# A minibinder against a bacterial UPF0175 protein

The surface the binder covered ran along the last helix of a bacterial UPF0175 protein, across the loop before it and onto a neighbouring helix. It was a strip of leucines and isoleucines edged with charged side chains.

The target sequence: MMMQTYEVKIQIPQEVIINLHKSAKDVVEDIKQQAAIRYYKKRVLSLGKASELAGMNRLEFIDYLRFNDEVIFDCTEEELVEIRNDSLMLEKILE

The starting design, a 72-residue minibinder: SFRELLELEAIYARLRRRAKRKWEASGGAGDKRDLYEFTKRIDEYVAEQAEYQARRRGLSPEELARERARVQ

Predicted starting complex, target first:
Amino acid sequence: MMMQTYEVKIQIPQEVIINLHKSAKDVVEDIKQQAAIRYYKKRVLSLGKASELAGMNRLEFIDYLRFNDEVIFDCTEEELVEIRNDSLMLEKILE
Amino acid sequence: SFRELLELEAIYARLRRRAKRKWEASGGAGDKRDLYEFTKRIDEYVAEQAEYQARRRGLSPEELARERARVQ
Repeated sequence: MMMQTYEVKIQIPQEVIINLHKSAKDVVEDIKQQAAIRYYKKRVLSLGKASELAGMNRLEFIDYLRFNDEVIFDCTEEELVEIRNDSLMLEKILE
Repeated sequence: SFRELLELEAIYARLRRRAKRKWEASGGAGDKRDLYEFTKRIDEYVAEQAEYQARRRGLSPEELARERARVQ
């Protein structure tokens, strides 16, 4: 299924960008990553959808949460399906 | 469900051990190491989730151990 995306524009004060010592692209990615953490913590997004917003696969996002000392909340049913599918793939690979 | 989570925990514990053995048998091949690390990370996540959900359900450590044993 083709994923629909929306483009959103934000304005960031110039002094904030300068003090971050990052390119504009890196600032955008950082904002998306922090928003992903926030929405996951507030239970608005599942782990899988928050990882998509952060531009990470699920395991990268889990590592990112741990690196930032964030609590990993309850697994959703969606997450359990993903984890079970991974186990089926691993069973075949590790035969 | 919590039971499904514990079942996955048991599955990943076995897969992690198998992945480690394959990595060791390969003499430390990089692709086998990556597979082991991938499996290990999921095993750790599932185990953390099981501990977290047991706490939320008010299970004692002994009760959690009993539930873990039931899915082996």

The binder's first helix lay along target residues Leu80 to Leu94. Its second ran back past target Leu59 and Ile62 to the loop around Asp74. Every structure and binding change here was computed by a model judging predicted interfaces, and none was measured. Each mutant was made from the current lead and compared with it.

## The two binder helices

The model's guess was that the first mutant, E4Q/L15Y/F38M, weakened binding. It could not place this binder reliably. Binder Leu15 had sat among target Ser87, Leu90, Glu91 and Leu94, where tyrosine may have been too bulky, but Glu4's salt bridge to target Arg84 and Phe38's ring had also been removed.

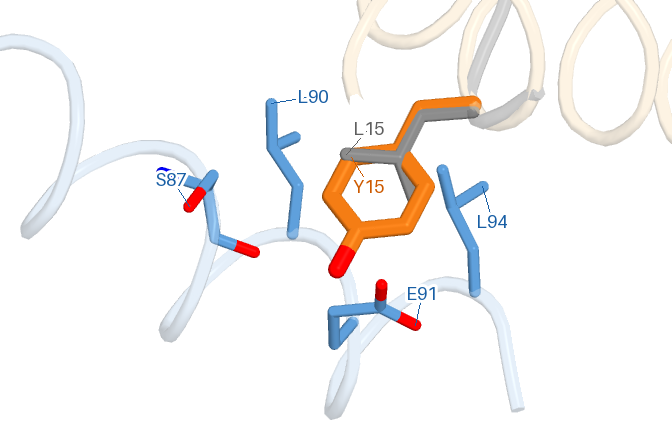
L15Y laid onto the earlier pose near target Ser87, Leu90, Glu91 and Leu94, with the old side chain gray, the new one orange and the target blue. Here and below, any dashes link polar atoms that lie close in one sampled model; some don't hold up in repeat predictions, and the text doesn't count them.

When Y12F/F38Y/Y52R was introduced, predicted binding improved, and this became the current lead. Binder Phe12 gave up hydrogen bonds to the target backbone but stayed against Ile83, Ser87 and Leu90 and reached Asp86. Binder Tyr38 still covered target Leu59 and Leu90. Where Tyr52 had rested on the target loop, arginine formed a salt bridge with Asp74 and a hydrogen bond to the Ile72 backbone. That pairing looked favorable, though no substitution could be credited alone.

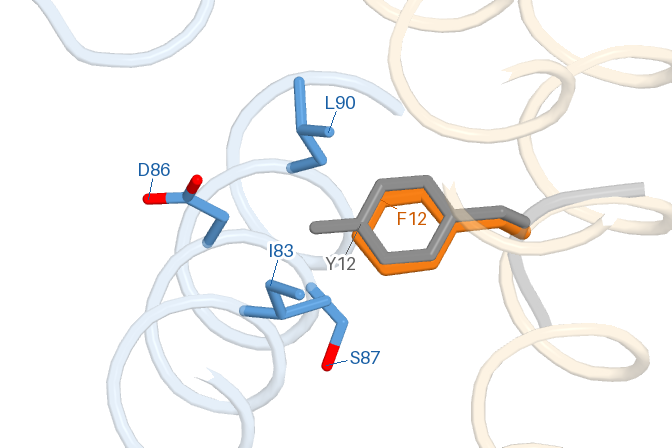
Y12F beside target Ile83, Asp86, Ser87 and Leu90.

Predicted binding by L35F/I42F/E48Y trailed far behind the lead's, with no dependable complex. Binder Leu35 had touched target Ile93 and Leu94, Ile42 had touched Leu59, and Glu48 had paired with Arg66. Crowding by the rings and loss of the salt bridge were both plausible causes.

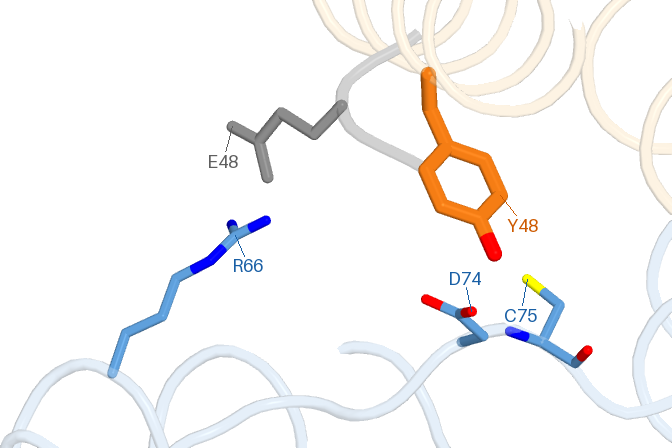
E48Y laid onto the earlier pose, with target Arg66, Asp74 and Cys75.

For E48D, the computed verdict was an equivalent binder, so the lead stood. The shorter acid still paired with target Arg66, suggesting some latitude in length here.

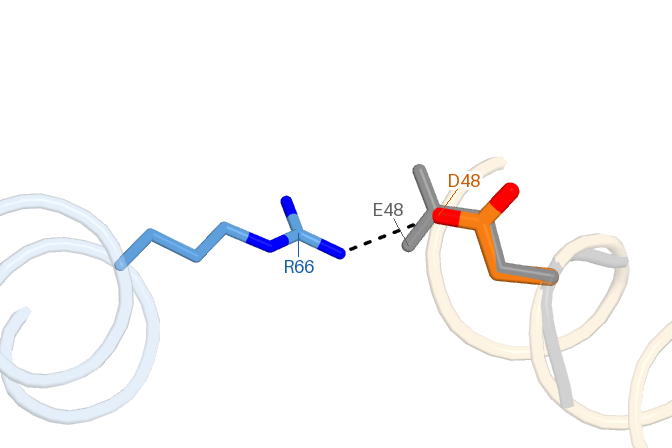
E48D beside target Arg66.

What L8T/L15E/E48R did to predicted binding was reduce it sharply, leaving the binder's position uncertain. Threonine replaced a leucine lying against target Leu80, Ile83 and Arg84. The other substitutions put an acid near target Glu91 and a base near Arg66, both potentially repulsive.

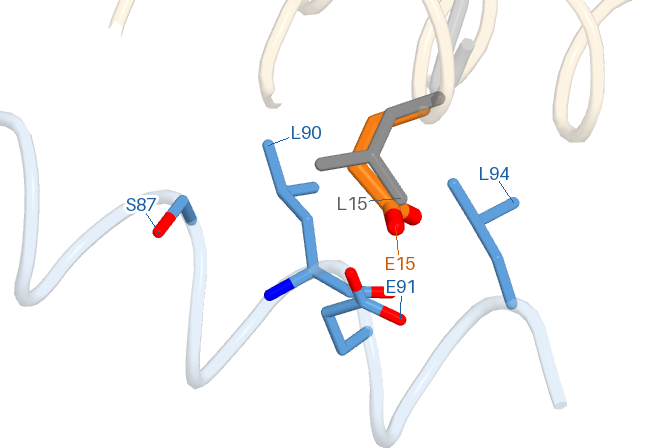
L15E laid onto the earlier pose, with target Ser87, Leu90, Glu91 and Leu94.

The forecast for S1E/L8E/L15F was much weaker binding, again without a trustworthy structure. Binder Ser1 had made a backbone hydrogen bond to target Glu77, so glutamate there brought like charges together. Burying a charge at position 8 or fitting a ring at 15 may also have been costly.

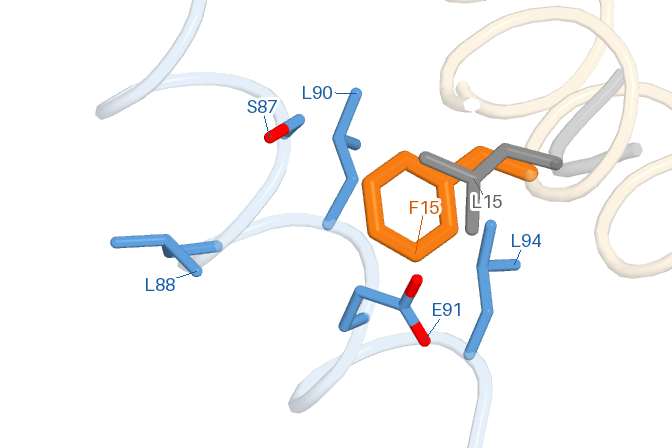
L15F laid onto the earlier pose, with target Ser87, Leu88, Leu90, Glu91 and Leu94.

With L8Y/L15Y/R41Y in place, modelled binding fell steeply and no clear arrangement emerged. Both binder leucines grew larger, and Arg41's salt bridge to target Asp63 was forfeited. Every substitution at 15 had accompanied a loss, though always alongside others.

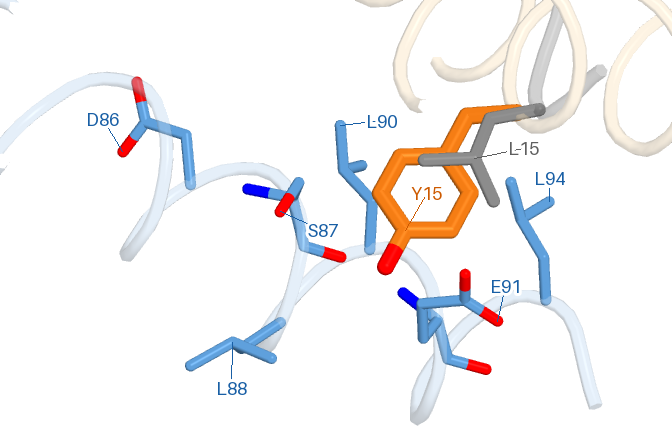
L15Y laid onto the earlier pose, with target Asp86, Ser87, Leu88, Leu90, Glu91 and Leu94.

## Around the target's Ile62 and Cys75

Predicted binding by Y45F surpassed the lead's, and the substitution was kept. The binder's ring stayed against target Leu47, Ile62 and Cys75 while trading Ile83 for Ile72. Since only a hydroxyl had been removed, the likely reason was that this oily pocket preferred a nonpolar ring.

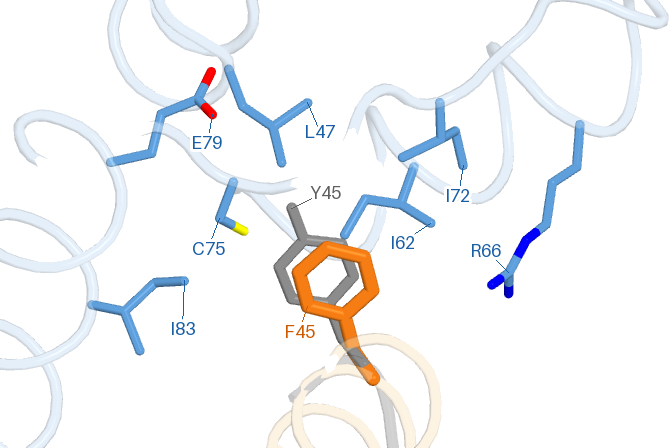
Y45F among target Leu47, Ile62, Arg66, Ile72, Cys75, Glu79 and Ile83.

The model's verdict on I11E/F45Y/Q53K was an impaired binder. The restored tyrosine touched target Ile62 and Ile83 but lost Leu47, Ile72 and Cys75, consistent with the previous mutant. Binder Glu11 also sat near the like charge of target Glu91, Lys53 found no lasting partner, and Glu7 lost its salt bridge to target Arg84.

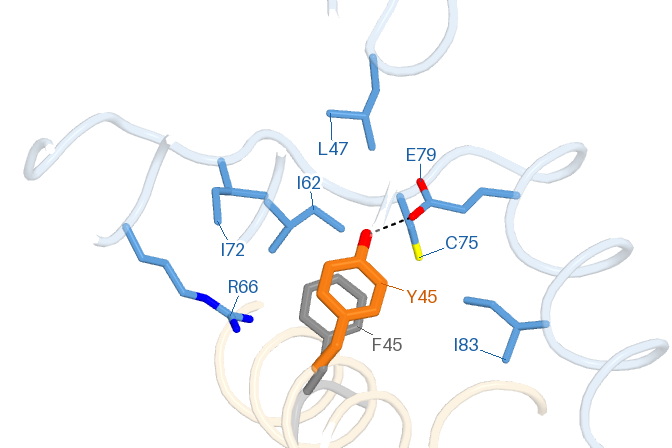
F45Y among target Leu47, Ile62, Arg66, Ile72, Cys75, Glu79 and Ile83.

## The ends and edges of the interface

The computed effect of L8A/L35K/Q53N was a large drop in binding. The binder shifted, with Ala8 only grazing target Ile83, Lys35 leaving Ile93 and Leu94, and Asn53 brushing Asp74. Losing a hydrophobic anchor near each end of the target helix probably loosened the fit.

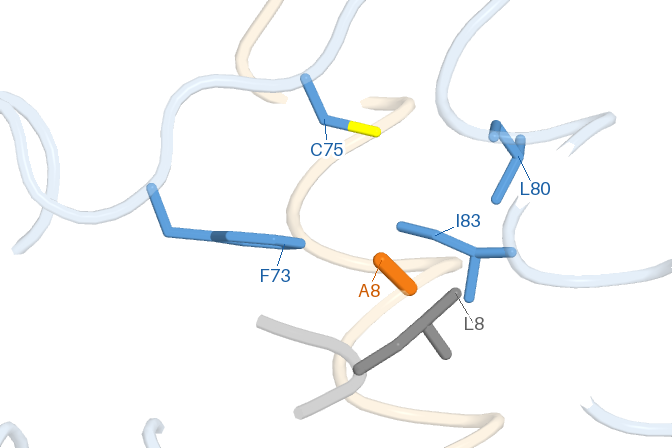
L8A, with the old binder laid onto the new pose, near target Phe73, Cys75, Leu80 and Ile83.

E4P/Y38F/R41M was expected to weaken binding greatly, and no credible complex resulted. Proline removed an acid close to target Glu77 but could have disturbed the binder's first helix. Position 38 lost its hydroxyl, and methionine at 41 could not pair with target Asp63.

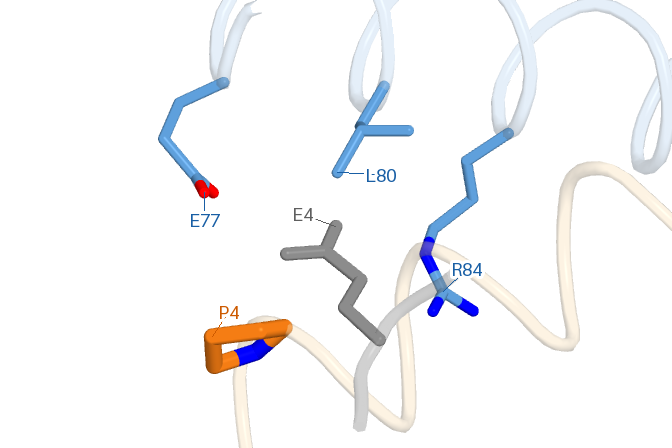
E4P laid onto the earlier pose, with target Glu77, Leu80 and Arg84.

When R41K/V46F/R52E went into the lead, predicted binding weakened. Binder Phe46 made fuller contact with target Ile83, and Glu44 gained a salt bridge to Arg66. But Lys41 scarcely reached target Asp63, and Glu52 let go of Ile72 and Asp74. Those lost arginine interactions probably outweighed the gains.

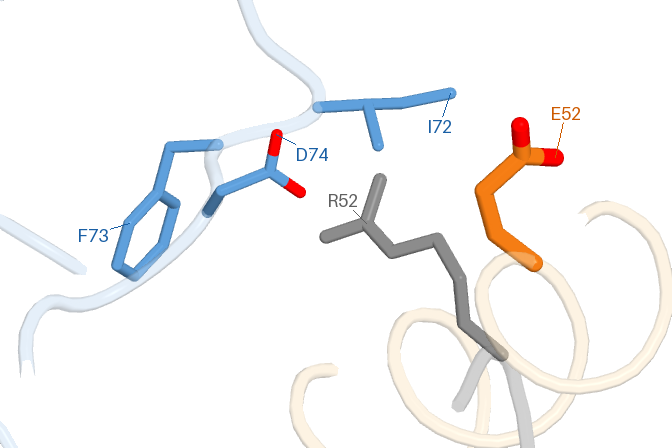
R52E near target Ile72, Phe73 and Asp74.

## Along the second helix

Modelled binding by A47S exceeded the lead's, so it was carried forward. Neither alanine nor serine at this binder position held any steady contact with the target, and the contacts did not explain the gain.

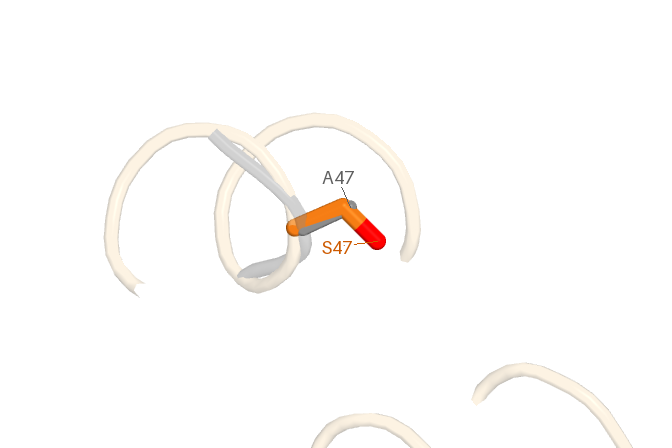
A47S, with no target residue close enough to be drawn.

For I42Y, the predicted verdict was a severely impaired binder, which the model could not seat with any certainty. Binder Ile42 had touched target Leu59, and the larger tyrosine may not have fitted among its existing neighbours.

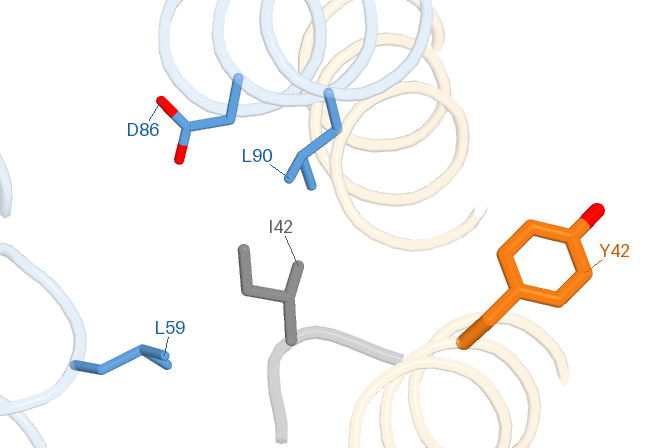
I42Y laid onto the earlier pose, with target Leu59, Asp86 and Leu90.

What D34A/T39V/I42Y did to predicted binding was improve it, making it the current lead. This time binder Tyr42 hydrogen-bonded to target Arg58 and Asp86 and lay against Leu59 and Ile83. Binder Val39 settled onto target Leu90, which threonine had only skimmed, while position 34 stayed out of contact. Meanwhile binder Phe12 lost target Asp86 and Leu90, and Phe45 lost Leu47. The same tyrosine had fared badly alone, so one or both companions apparently let it fit.

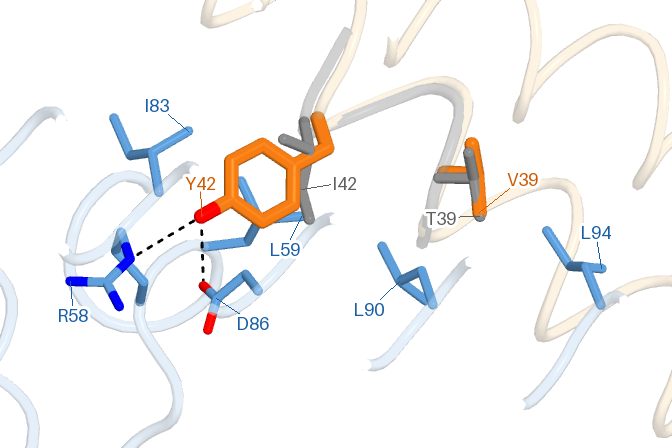
I42Y and T39V among target Arg58, Leu59, Ile83, Asp86, Leu90 and Leu94.

The prediction for Q53I was essentially unchanged binding, and it was not kept. Isoleucine rested on target Asp74 as glutamine had, while binder Arg56 lay less closely against that residue. This edge position seemed to accept either side chain.

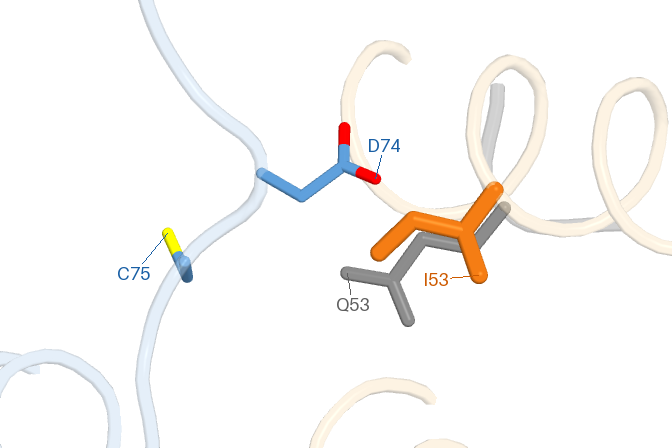
Q53I beside target Asp74 and Cys75.

## Around the target's Leu90 and Leu94

On introducing L35W, predicted binding dropped heavily and the binder's placement became unreliable. Binder Leu35 had fitted against target Ile93 and Leu94, and tryptophan was probably too large. Mutants carrying phenylalanine or lysine here had also fared poorly, suggesting that both shape and hydrophobicity mattered.

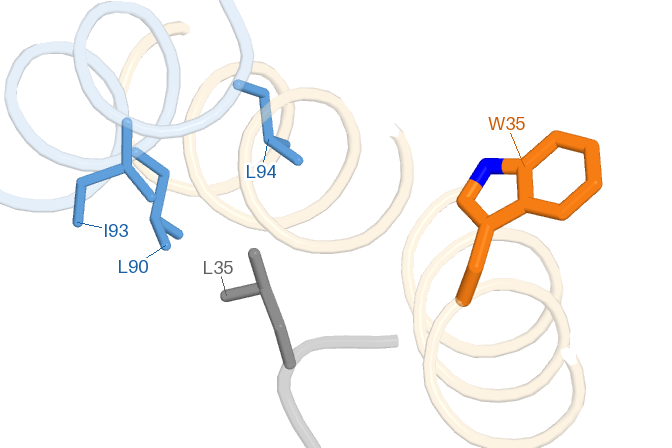
L35W laid onto the earlier pose, with target Leu90, Ile93 and Leu94.

Computed binding by R18N resembled that of the lead, which stayed in place. Asparagine lost the arginine's contact with target Leu94, and binder Lys22 moved its hydrogen bond from the backbone of target Glu95 to that of Leu94. The arginine's contact appeared dispensable.

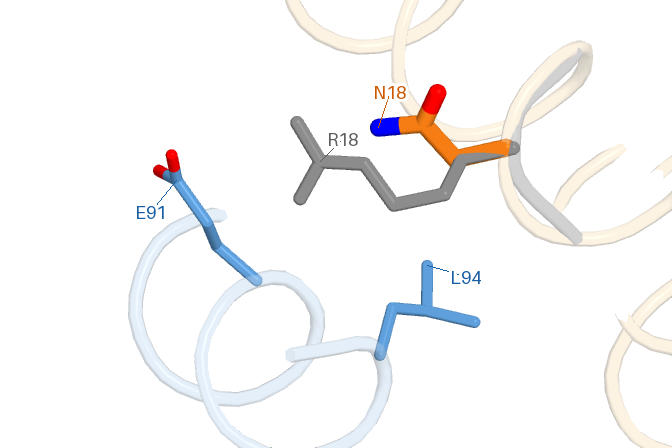
R18N near target Glu91 and Leu94.

The modelled verdict on S1G/F12A/Y38W was a much poorer binder. Binder Gly1 kept the backbone hydrogen bond to target Glu77, and Trp38 still covered Leu59 and Leu90. Ala12, however, no longer reached target Ile83 or Ser87, and Tyr42 lost its hydrogen bond to Arg58. A gap left by the Phe12 ring was a plausible cause, though that substitution was never tested alone.

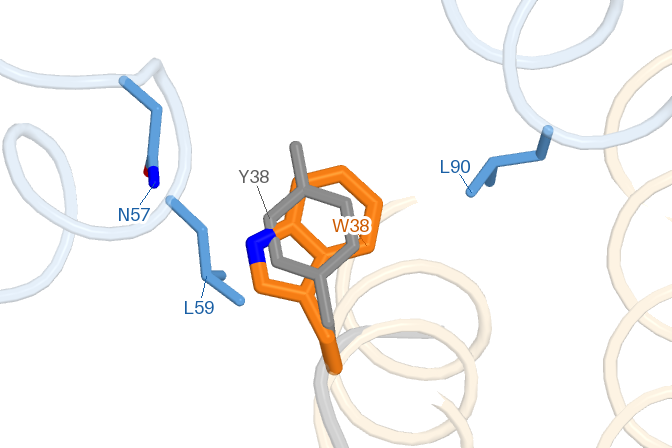
Y38W beside target Asn57, Leu59 and Leu90.

## What this surface wanted

The best design overall was the lead reached with D34A/T39V/I42Y, which also carried Y12F/F38Y/Y52R, Y45F and A47S. It was predicted to bind far better than the start, with a confidently modelled interface.

Its sequence: SFRELLELEAIFARLRRRAKRKWEASGGAGDKRALYEYVKRYDEFVSEQAERQARRRGLSPEELARERARVQ

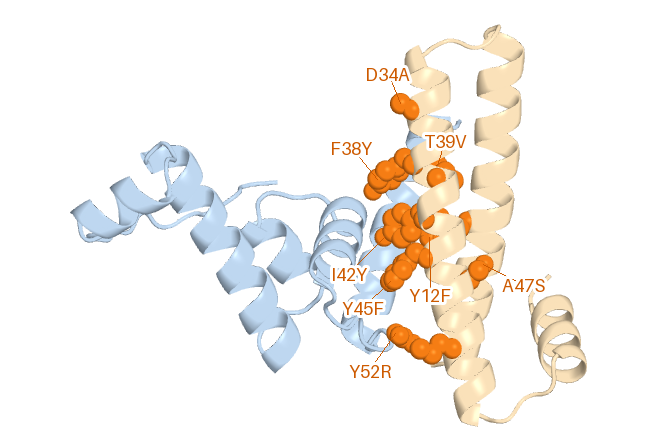
The final complex, with the target pale blue, the binder pale orange and side chains that differ from the start as orange spheres.

The predictions favored a closely fitted hydrophobic core: binder leucines at 8, 15 and 35 along the target's last helix, rings at 12 and 38, and phenylalanine over tyrosine at 45, beside target Ile62, Ile72 and Cys75. Tyrosine at 42, linking target Arg58 and Asp86, was favored only with Ala34 and Val39 present. Serine at 47 was preferred for reasons unknown.

Around the rim, they favored complementary charges: binder arginines at 41 and 52 for target Asp63 and Asp74, and either acid at 48 for target Arg66. Binder positions 18 and 53 had some freedom.

They argued against enlarging, shrinking or charging the core leucines, stripping the ring from position 12, and removing or reversing the salt bridges at 41, 48 and 52. Most of those warnings came from combined substitutions, so they were firmer for the pattern than for any single position.